The target was a VRR-NUC domain-containing protein: MCIYARIEKIGLLSILLSRKEYGMREKQIEQKLVQESRKSGGICPKFTSPGFAGMPDRLLLLPHGRMAFVELKAPGQKPRPLQAARHRLLRGLGFRVYVLDDEGQIEKIISEIGGDAL

The starting binder was: SRRLVREALRLLRRAYRRSGGDMSPALVPAASAMILVALVRLFKSAGEEDEALESFDSDETLEKKRRAVEEEGDPEAVEAIEDFRRKLREER

Predicted structure:
Amino acid sequence: MCIYARIEKIGLLSILLSRKEYGMREKQIEQKLVQESRKSGGICPKFTSPGFAGMPDRLLLLPHGRMAFVELKAPGQKPRPLQAARHRLLRGLGFRVYVLDDEGQIEKIISEIGGDAL
Amino acid sequence: SRRLVREALRLLRRAYRRSGGDMSPALVPAASAMILVALVRLFKSAGEEDEALESFDSDETLEKKRRAVEEEGDPEAVEAIEDFRRKLREER
Repeated sequence: MCIYARIEKIGLLSILLSRKEYGMREKQIEQKLVQESRKSGGICPKFTSPGFAGMPDRLLLLPHGRMAFVELKAPGQKPRPLQAARHRLLRGLGFRVYVLDDEGQIEKIISEIGGDAL
Repeated sequence: SRRLVREALRLLRRAYRRSGGDMSPALVPAASAMILVALVRLFKSAGEEDEALESFDSDETLEKKRRAVEEEGDPEAVEAIEDFRRKLREER
């Protein structure tokens, strides 16, 4: 009885650790985005949209009125169908919308948003 | 219209400067709500038909945020939200 109860607890712990690992990877990418935004003279506030699902997680606001919406994902994850529909609407209005699942892309994204020749 | 989005973004930038980089618990959500309300209006103007758009209550959303900033004792933010609501009605 004791050993079988421990095996069940180990299985549950493994599931919880996997969910925690995904959250940690996305959170690391988010933290890097905020850090790099600040280095570029910008801010990266959360975009809260209670009562209206599918909107991007954050705004990225750079100097001179430049901005983009950013959807954060763990590496390799794609937007959910509702998120993708919201992104298409935003892009149709002329807004930049990025899906960020790799911290290596952050400098490129910031450069594109702030990419005047100067 | 895009003008309303720009106004909401101006509030968000000002709120960030005022907080010294620590965003107030109520002010950031309020600015986000203003941006969201302007975007929902733009989505509806583009002819988008969506159950969430049909059921979205802009007045209730903004009123909740106005009360939250009022409870924080931020009369400048309350005034900004009320000014935005007035401009929203004028652009109908």

All structures and binding effects described here were computed predictions, not laboratory measurements.

## Design 1: S32M

Ser32, in the binder's second helix, lay against target Phe47 and Thr48 and hydrogen-bonded to the backbone of Lys46 and Thr48. With S32M, the design scored far below the starting binder, which remained the parent sequence, the basis for further swaps. The variant could not be placed reliably on the target, possibly because methionine lacks the hydroxyl that made those bonds.

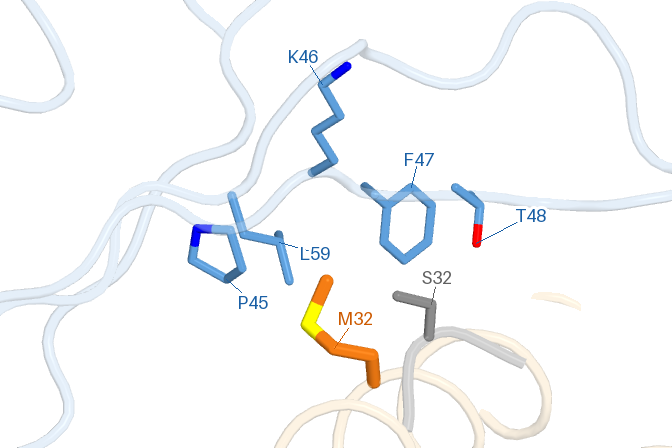
S32M near target Lys46, Phe47 and Thr48, with the old side chain gray, the new one orange and target residues blue. These views use one predicted model apiece and draw its polar contacts as dashes; the description keeps to bonds found in a majority of the models.

## Design 2: F43W

F43W enlarged a helix 2 ring that touched target Phe52, Leu89, Leu90 and Leu93. This design was predicted to bind better and became the parent sequence. Tryptophan kept those partners, reached target Met55 and hydrogen-bonded to the backbone of Leu89. Its broader ring and NH donor probably outweighed the contacts lost between binder Leu39 and target Phe69, and between binder Val40 and target Phe52.

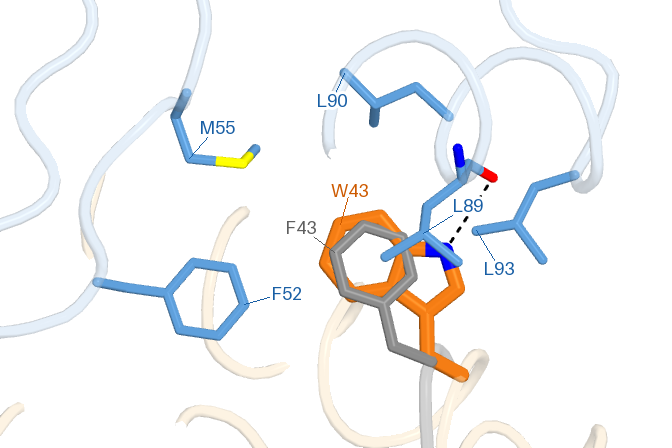
F43W among target Phe52, Met55, Leu89, Leu90 and Leu93.

## Design 3: L36H+L39F+L53A

Three binder leucines changed: Leu36 had touched target Ser49, Phe52 and Met55; Leu39, target Leu90 and Phe95; and Leu53, target Phe52. The design scored far below the parent sequence. The binder shifted, with His36 meeting target Phe47, Ser49 and Phe52, and Ala53 only grazing Phe52. Binder Phe39 moved onto the patch used by Trp43, which lost target Met55. The rings may have competed for space, though no swap was isolated.

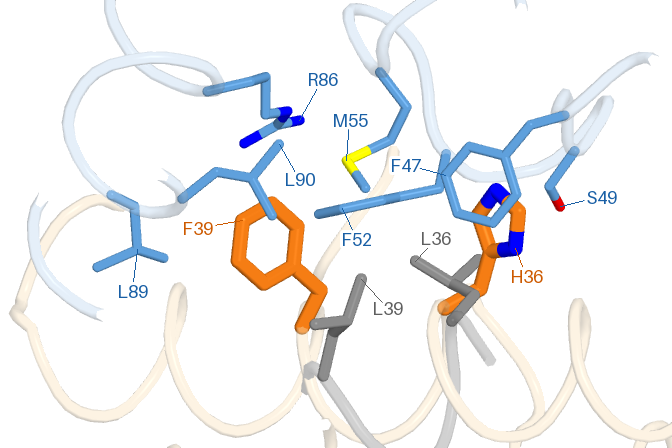
L36H+L39F near target Phe47, Phe52, Met55 and Leu90.

## Design 4: Y16K+L39E+E48W

Before these swaps, binder Tyr16 rested on target Ile43, Leu39 on target Leu90 and Phe95, and the loop residue Glu48 on target Leu89. Predicted binding was far worse, with no dependable arrangement of the complex. Burying glutamate's charge among hydrophobic side chains was a plausible cause, although the other swaps could have contributed.

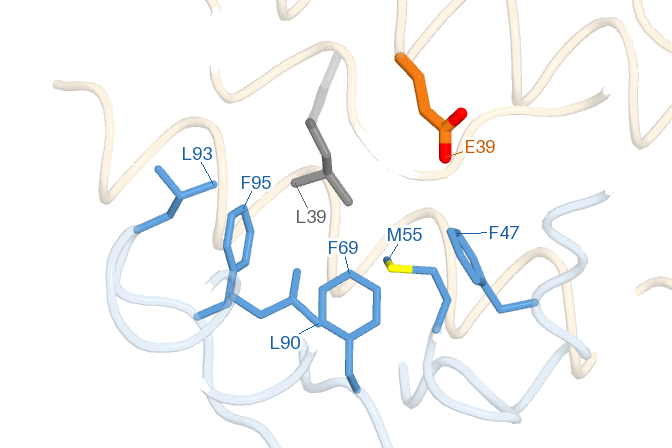
L39E overlaid on the parent's pose, near target Phe69, Leu90 and Phe95.

## Design 5: S32D+W43F+A52E

This design altered binder Ser32, bonded to the backbone of target Thr48; Trp43, bonded to that of target Leu89; and Ala52, in helix 3 against target Phe52. It scored far below the parent sequence, and its placement was uncertain. Neither aspartate nor phenylalanine normally donates a side-chain hydrogen bond, so both backbone anchors were probably lost.

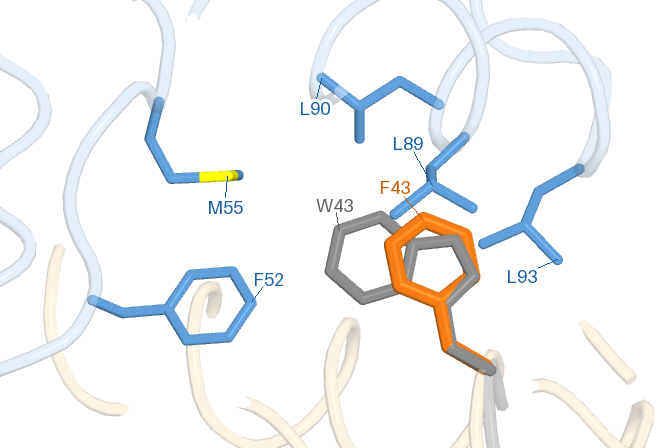
W43F overlaid on the parent's pose, near target Phe52, Met55 and Leu89.

## Design 6: I35D

Binder Ile35, in helix 2, sat against target Phe47. I35D alone sent the score far below the parent's and left no trustworthy binding geometry. Aspartate is costly to strip of water, so it likely made a poor cover for an aromatic ring.

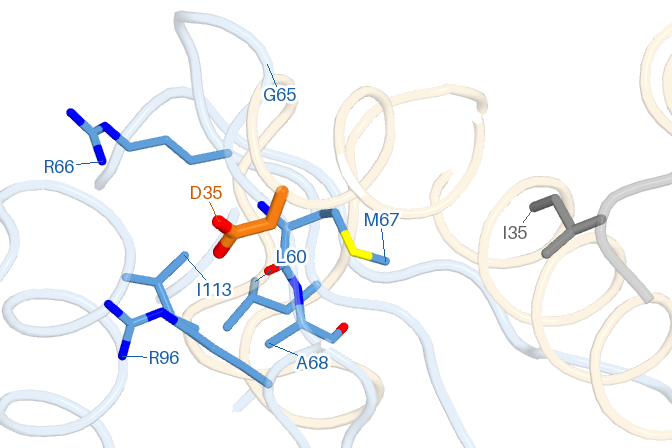
I35D overlaid on the parent's pose, with target Leu60, Arg66 and Met67 drawn.

## Design 7: M23L+P29K+T61Y

Binder Met23, in a loop, and Thr61, in helix 4, had no consistent target partners, while Pro29 in helix 2 brushed target Thr48. Swapping all three gave a design that scored above the parent sequence and replaced it.

Binder Tyr61 hydrogen-bonded to the backbone of target Pro50, Leu23 grazed target Ile43 and Pro45, and Lys29 still only brushed Thr48. Binder Lys65 also met target Pro50, and the Gly21 backbone bonded to target Arg38, although Leu36 lost target Ser49. Extending the interface at its edges probably helped, but the credit belonged to the set.

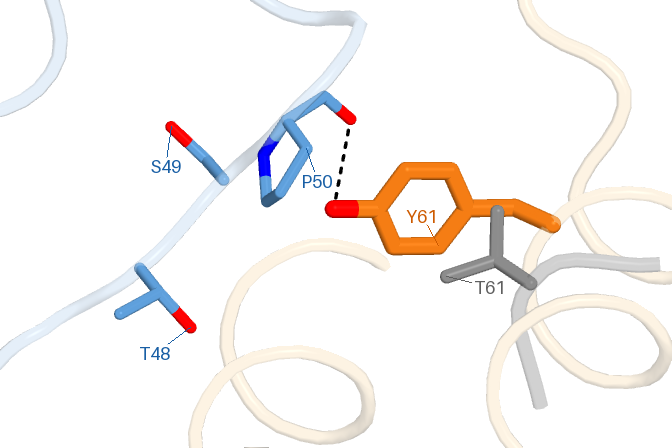
T61Y beside target Thr48, Ser49 and Pro50.

## Design 8: I35L+A52W+L53Y

Binder Ile35 covered target Phe47, while in helix 3 Ala52 skimmed target Phe52 and Arg86 and Leu53 leaned on Phe52. The design was predicted to bind far worse, and no clear docking emerged. Two large rings may have crowded target Phe52, or leucine's different branching may have fitted Phe47 poorly.

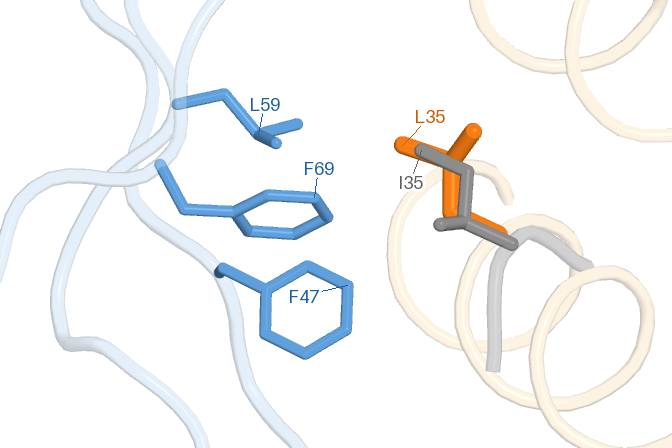
I35L overlaid on the parent's pose, near target Phe47, Leu59 and Phe69.

## Design 9: L42M

L42M replaced a helix 2 leucine that touched target Leu93. The design scored about level with the parent sequence and was not kept. Methionine held the same contact, while binder Leu36 lost target Met55. Either nonpolar side chain seemed adequate here.

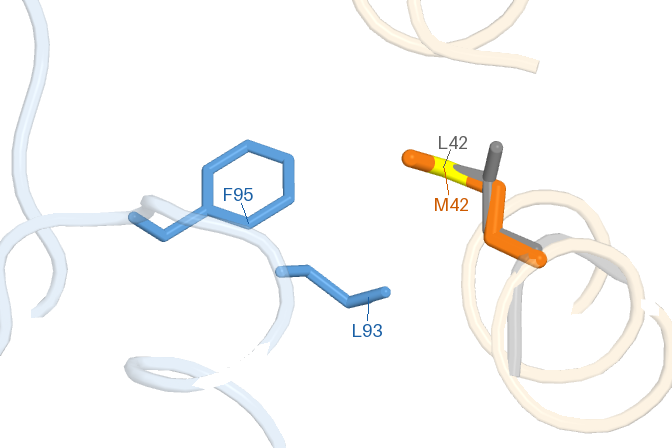
L42M beside target Leu93 and Phe95.

## Design 10: R2Y+E48Q+D50A

Binder Arg2, in helix 1, hydrogen-bonded to the backbone of target Leu93. In a binder loop, Glu48 touched target Leu89, and Asp50 grazed target Arg86 and Leu89. Replacing all three made predicted binding far worse, leaving the complex poorly defined. Losing the arginine's bond or the negative charge near target Arg86 could have mattered.

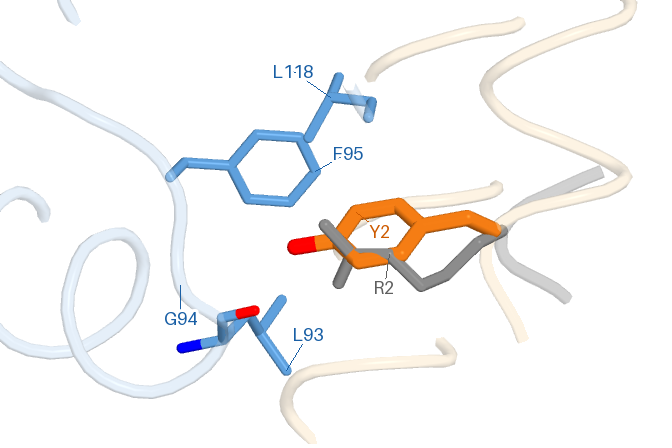
R2Y overlaid on the parent's pose, near target Leu93 and Phe95.

## Design 11: A30V+L36D+K65F

Binder Ala30, in helix 2, had no regular target contact, whereas Leu36 lay on target Phe52 and Met55, and Lys65 on target Pro50. The result scored far below the parent sequence, without a reliable bound position. Aspartate facing a hydrophobic patch was the likeliest problem, echoing I35D, but it was not tested alone.

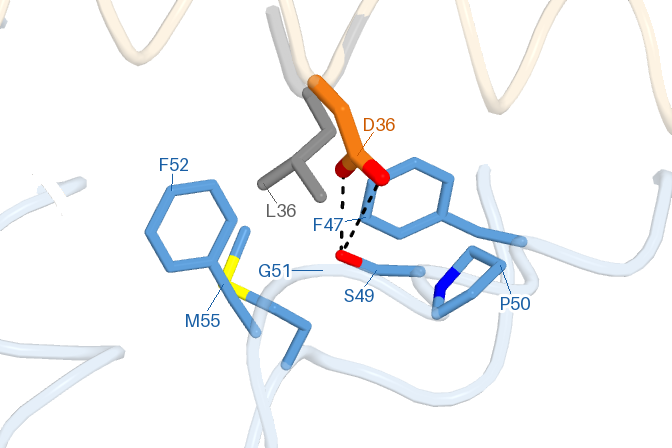
L36D near target Phe47, Phe52 and Met55.

## Design 12: R2K+L12N+L36M

In the parent sequence, Arg2 bonded to target Leu93, Leu12 in helix 1 covered target Leu61, and Leu36 met target Phe52 and Met55. This combination was predicted to bind far worse, and its contacts could not be assigned. Polar asparagine may have suited target Leu61 poorly, or flexible methionine may have loosened the central packing.

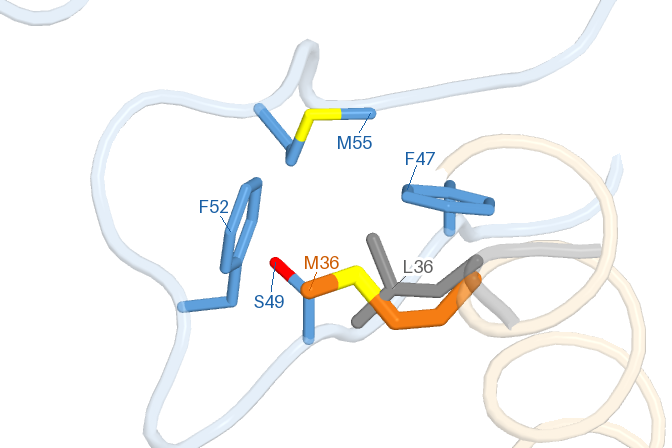
L36M overlaid on the parent's pose, near target Phe47, Phe52 and Met55.

## Design 13: R2A+R6E+L53A

These swaps removed binder Arg2, bonded to target Leu93; Arg6, lightly touching target Leu118; and Leu53, against target Phe52. The design scored below the parent sequence. Neither Ala2 nor Glu6 held a lasting contact, though Ala53 still reached target Phe52. Weaker anchoring of helix 1 was one possible explanation, alongside the smaller side chain at position 53.

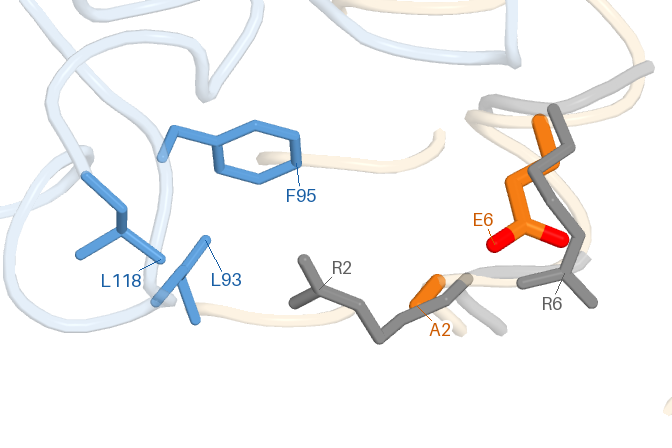
R2A+R6E near target Leu93, Phe95 and Leu118.

## Design 14: R2K

Here R2K alone replaced the arginine bonded to the backbone of target Leu93. Predicted binding hardly changed, and the parent sequence stayed. Lysine preserved the bond and also touched target Phe95, suggesting that either long, positive donor served. This pointed to L12N, L36M or the combination as the trouble in design 12.

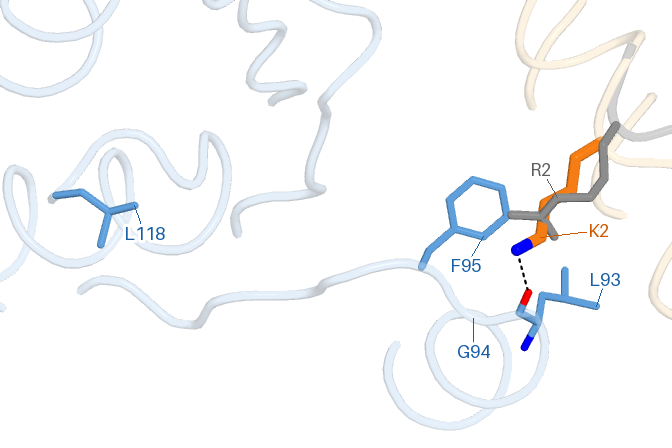
R2K beside target Leu93, Gly94 and Phe95.

## Design 15: Y16A+A52E+K87A

Binder Tyr16 in helix 1 touched target Ile43, Ala52 skimmed target Phe52 and Arg86, and Lys87 in helix 5 had no stable partner. The design scored about the same as the parent sequence and was set aside. Ala16 still met target Ile43, Ala87 stayed unengaged, and binder Arg13 gained target Gly65. Glu52 touched target Phe52, bonded to the backbone of target Ala53 and formed a salt bridge with target Arg86. The swaps could have been individually neutral or have offset one another.

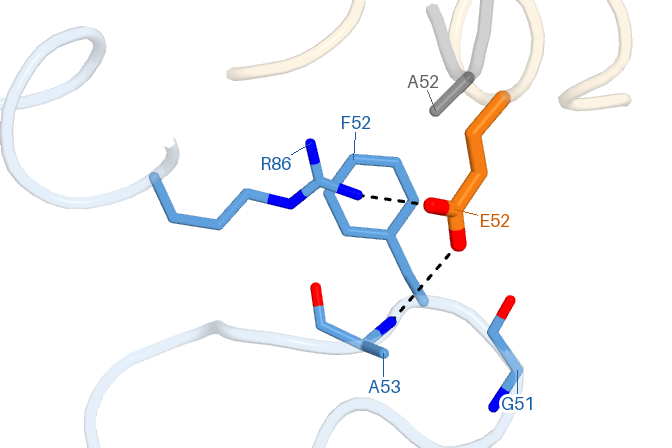
A52E near target Phe52, Ala53 and Arg86.

## Design 16: S32A

S32A removed just the hydroxyl of the serine that lay against target Phe47 and bonded to the backbone of Thr48. The score fell far below the parent's, with no convincing placement. Since small alanine and large methionine both fared badly, the missing hydrogen bond seemed a better explanation than size.

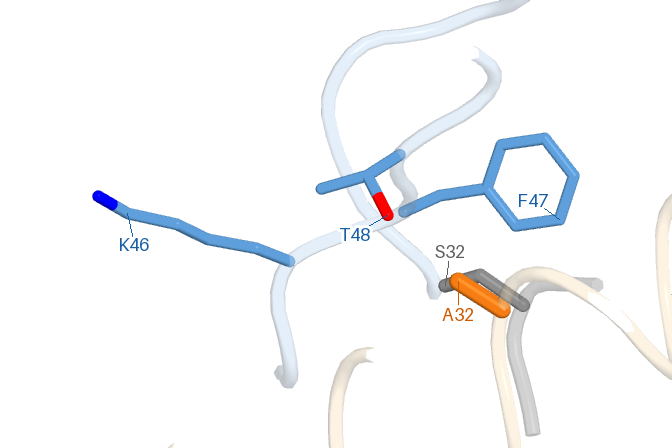
S32A overlaid on the parent's pose, near target Lys46, Phe47 and Thr48.

## Design 17: A52E

A52E by itself changed the binder alanine that skimmed target Phe52 and Arg86. It was predicted to bind about as well as the parent sequence, which was retained. Glutamate made the same contacts as in design 15, including the salt bridge, perhaps only repaying the cost of shedding water. The comparison also suggested that Y16A+K87A had cost little.

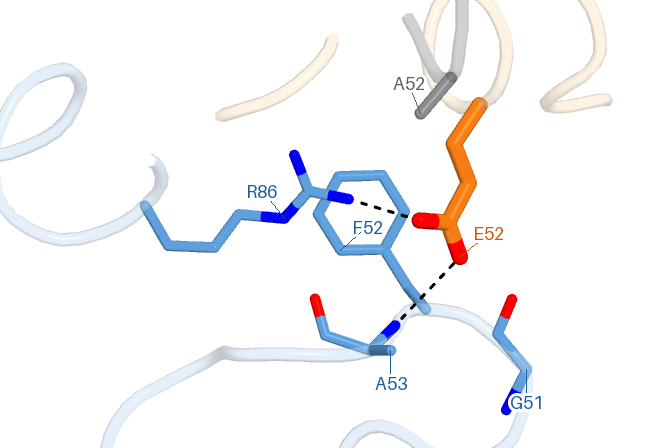
A52E beside target Gly51, Phe52, Ala53 and Arg86.

## The final sequence and its interface

Design 7 was the best overall, carrying M23L+P29K+F43W+T61Y. It scored far above the starting binder, with a confidently predicted interface.

Its sequence was: SRRLVREALRLLRRAYRRSGGDLSPALVKAASAMILVALVRLWKSAGEEDEALESFDSDEYLEKKRRAVEEEGDPEAVEAIEDFRRKLREER

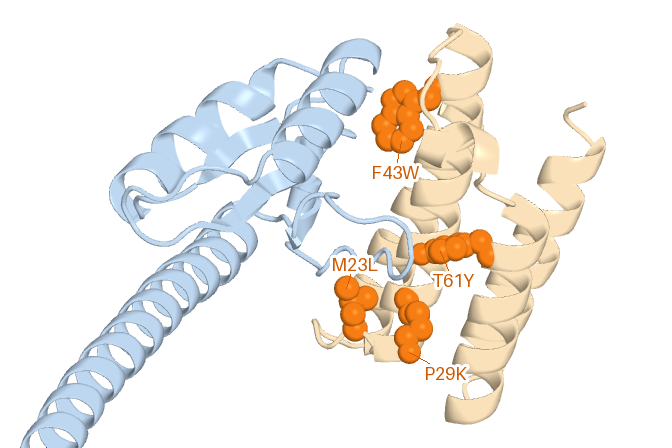
The final complex, with the target pale blue, the binder pale orange and side chains that differ from the start as orange spheres.

The predictions favored a hydrophobic face on binder helix 2: Ile35 on target Phe47, Leu36 on target Phe52 and Met55, Leu39 on target Leu90 and Phe95, and leucine or methionine at 42 on target Leu93. Binder Leu12 and Leu53 flanked this face, although neither was swapped alone.

They also favored hydrogen-bond donors aimed at the target's backbone, most clearly binder Ser32 and Trp43. Arginine or lysine served at position 2, and Tyr61 was favored in company with Leu23 and Lys29. An added salt bridge from position 52 brought no predicted gain.

The clearest things to avoid were losing the Ser32 hydroxyl and placing an acid at binder position 35. On the weaker evidence of combined swaps, the predictions also disfavored acids at 36 and 39, a polar residue at 12, and bulky rings at 39, 52 and 53.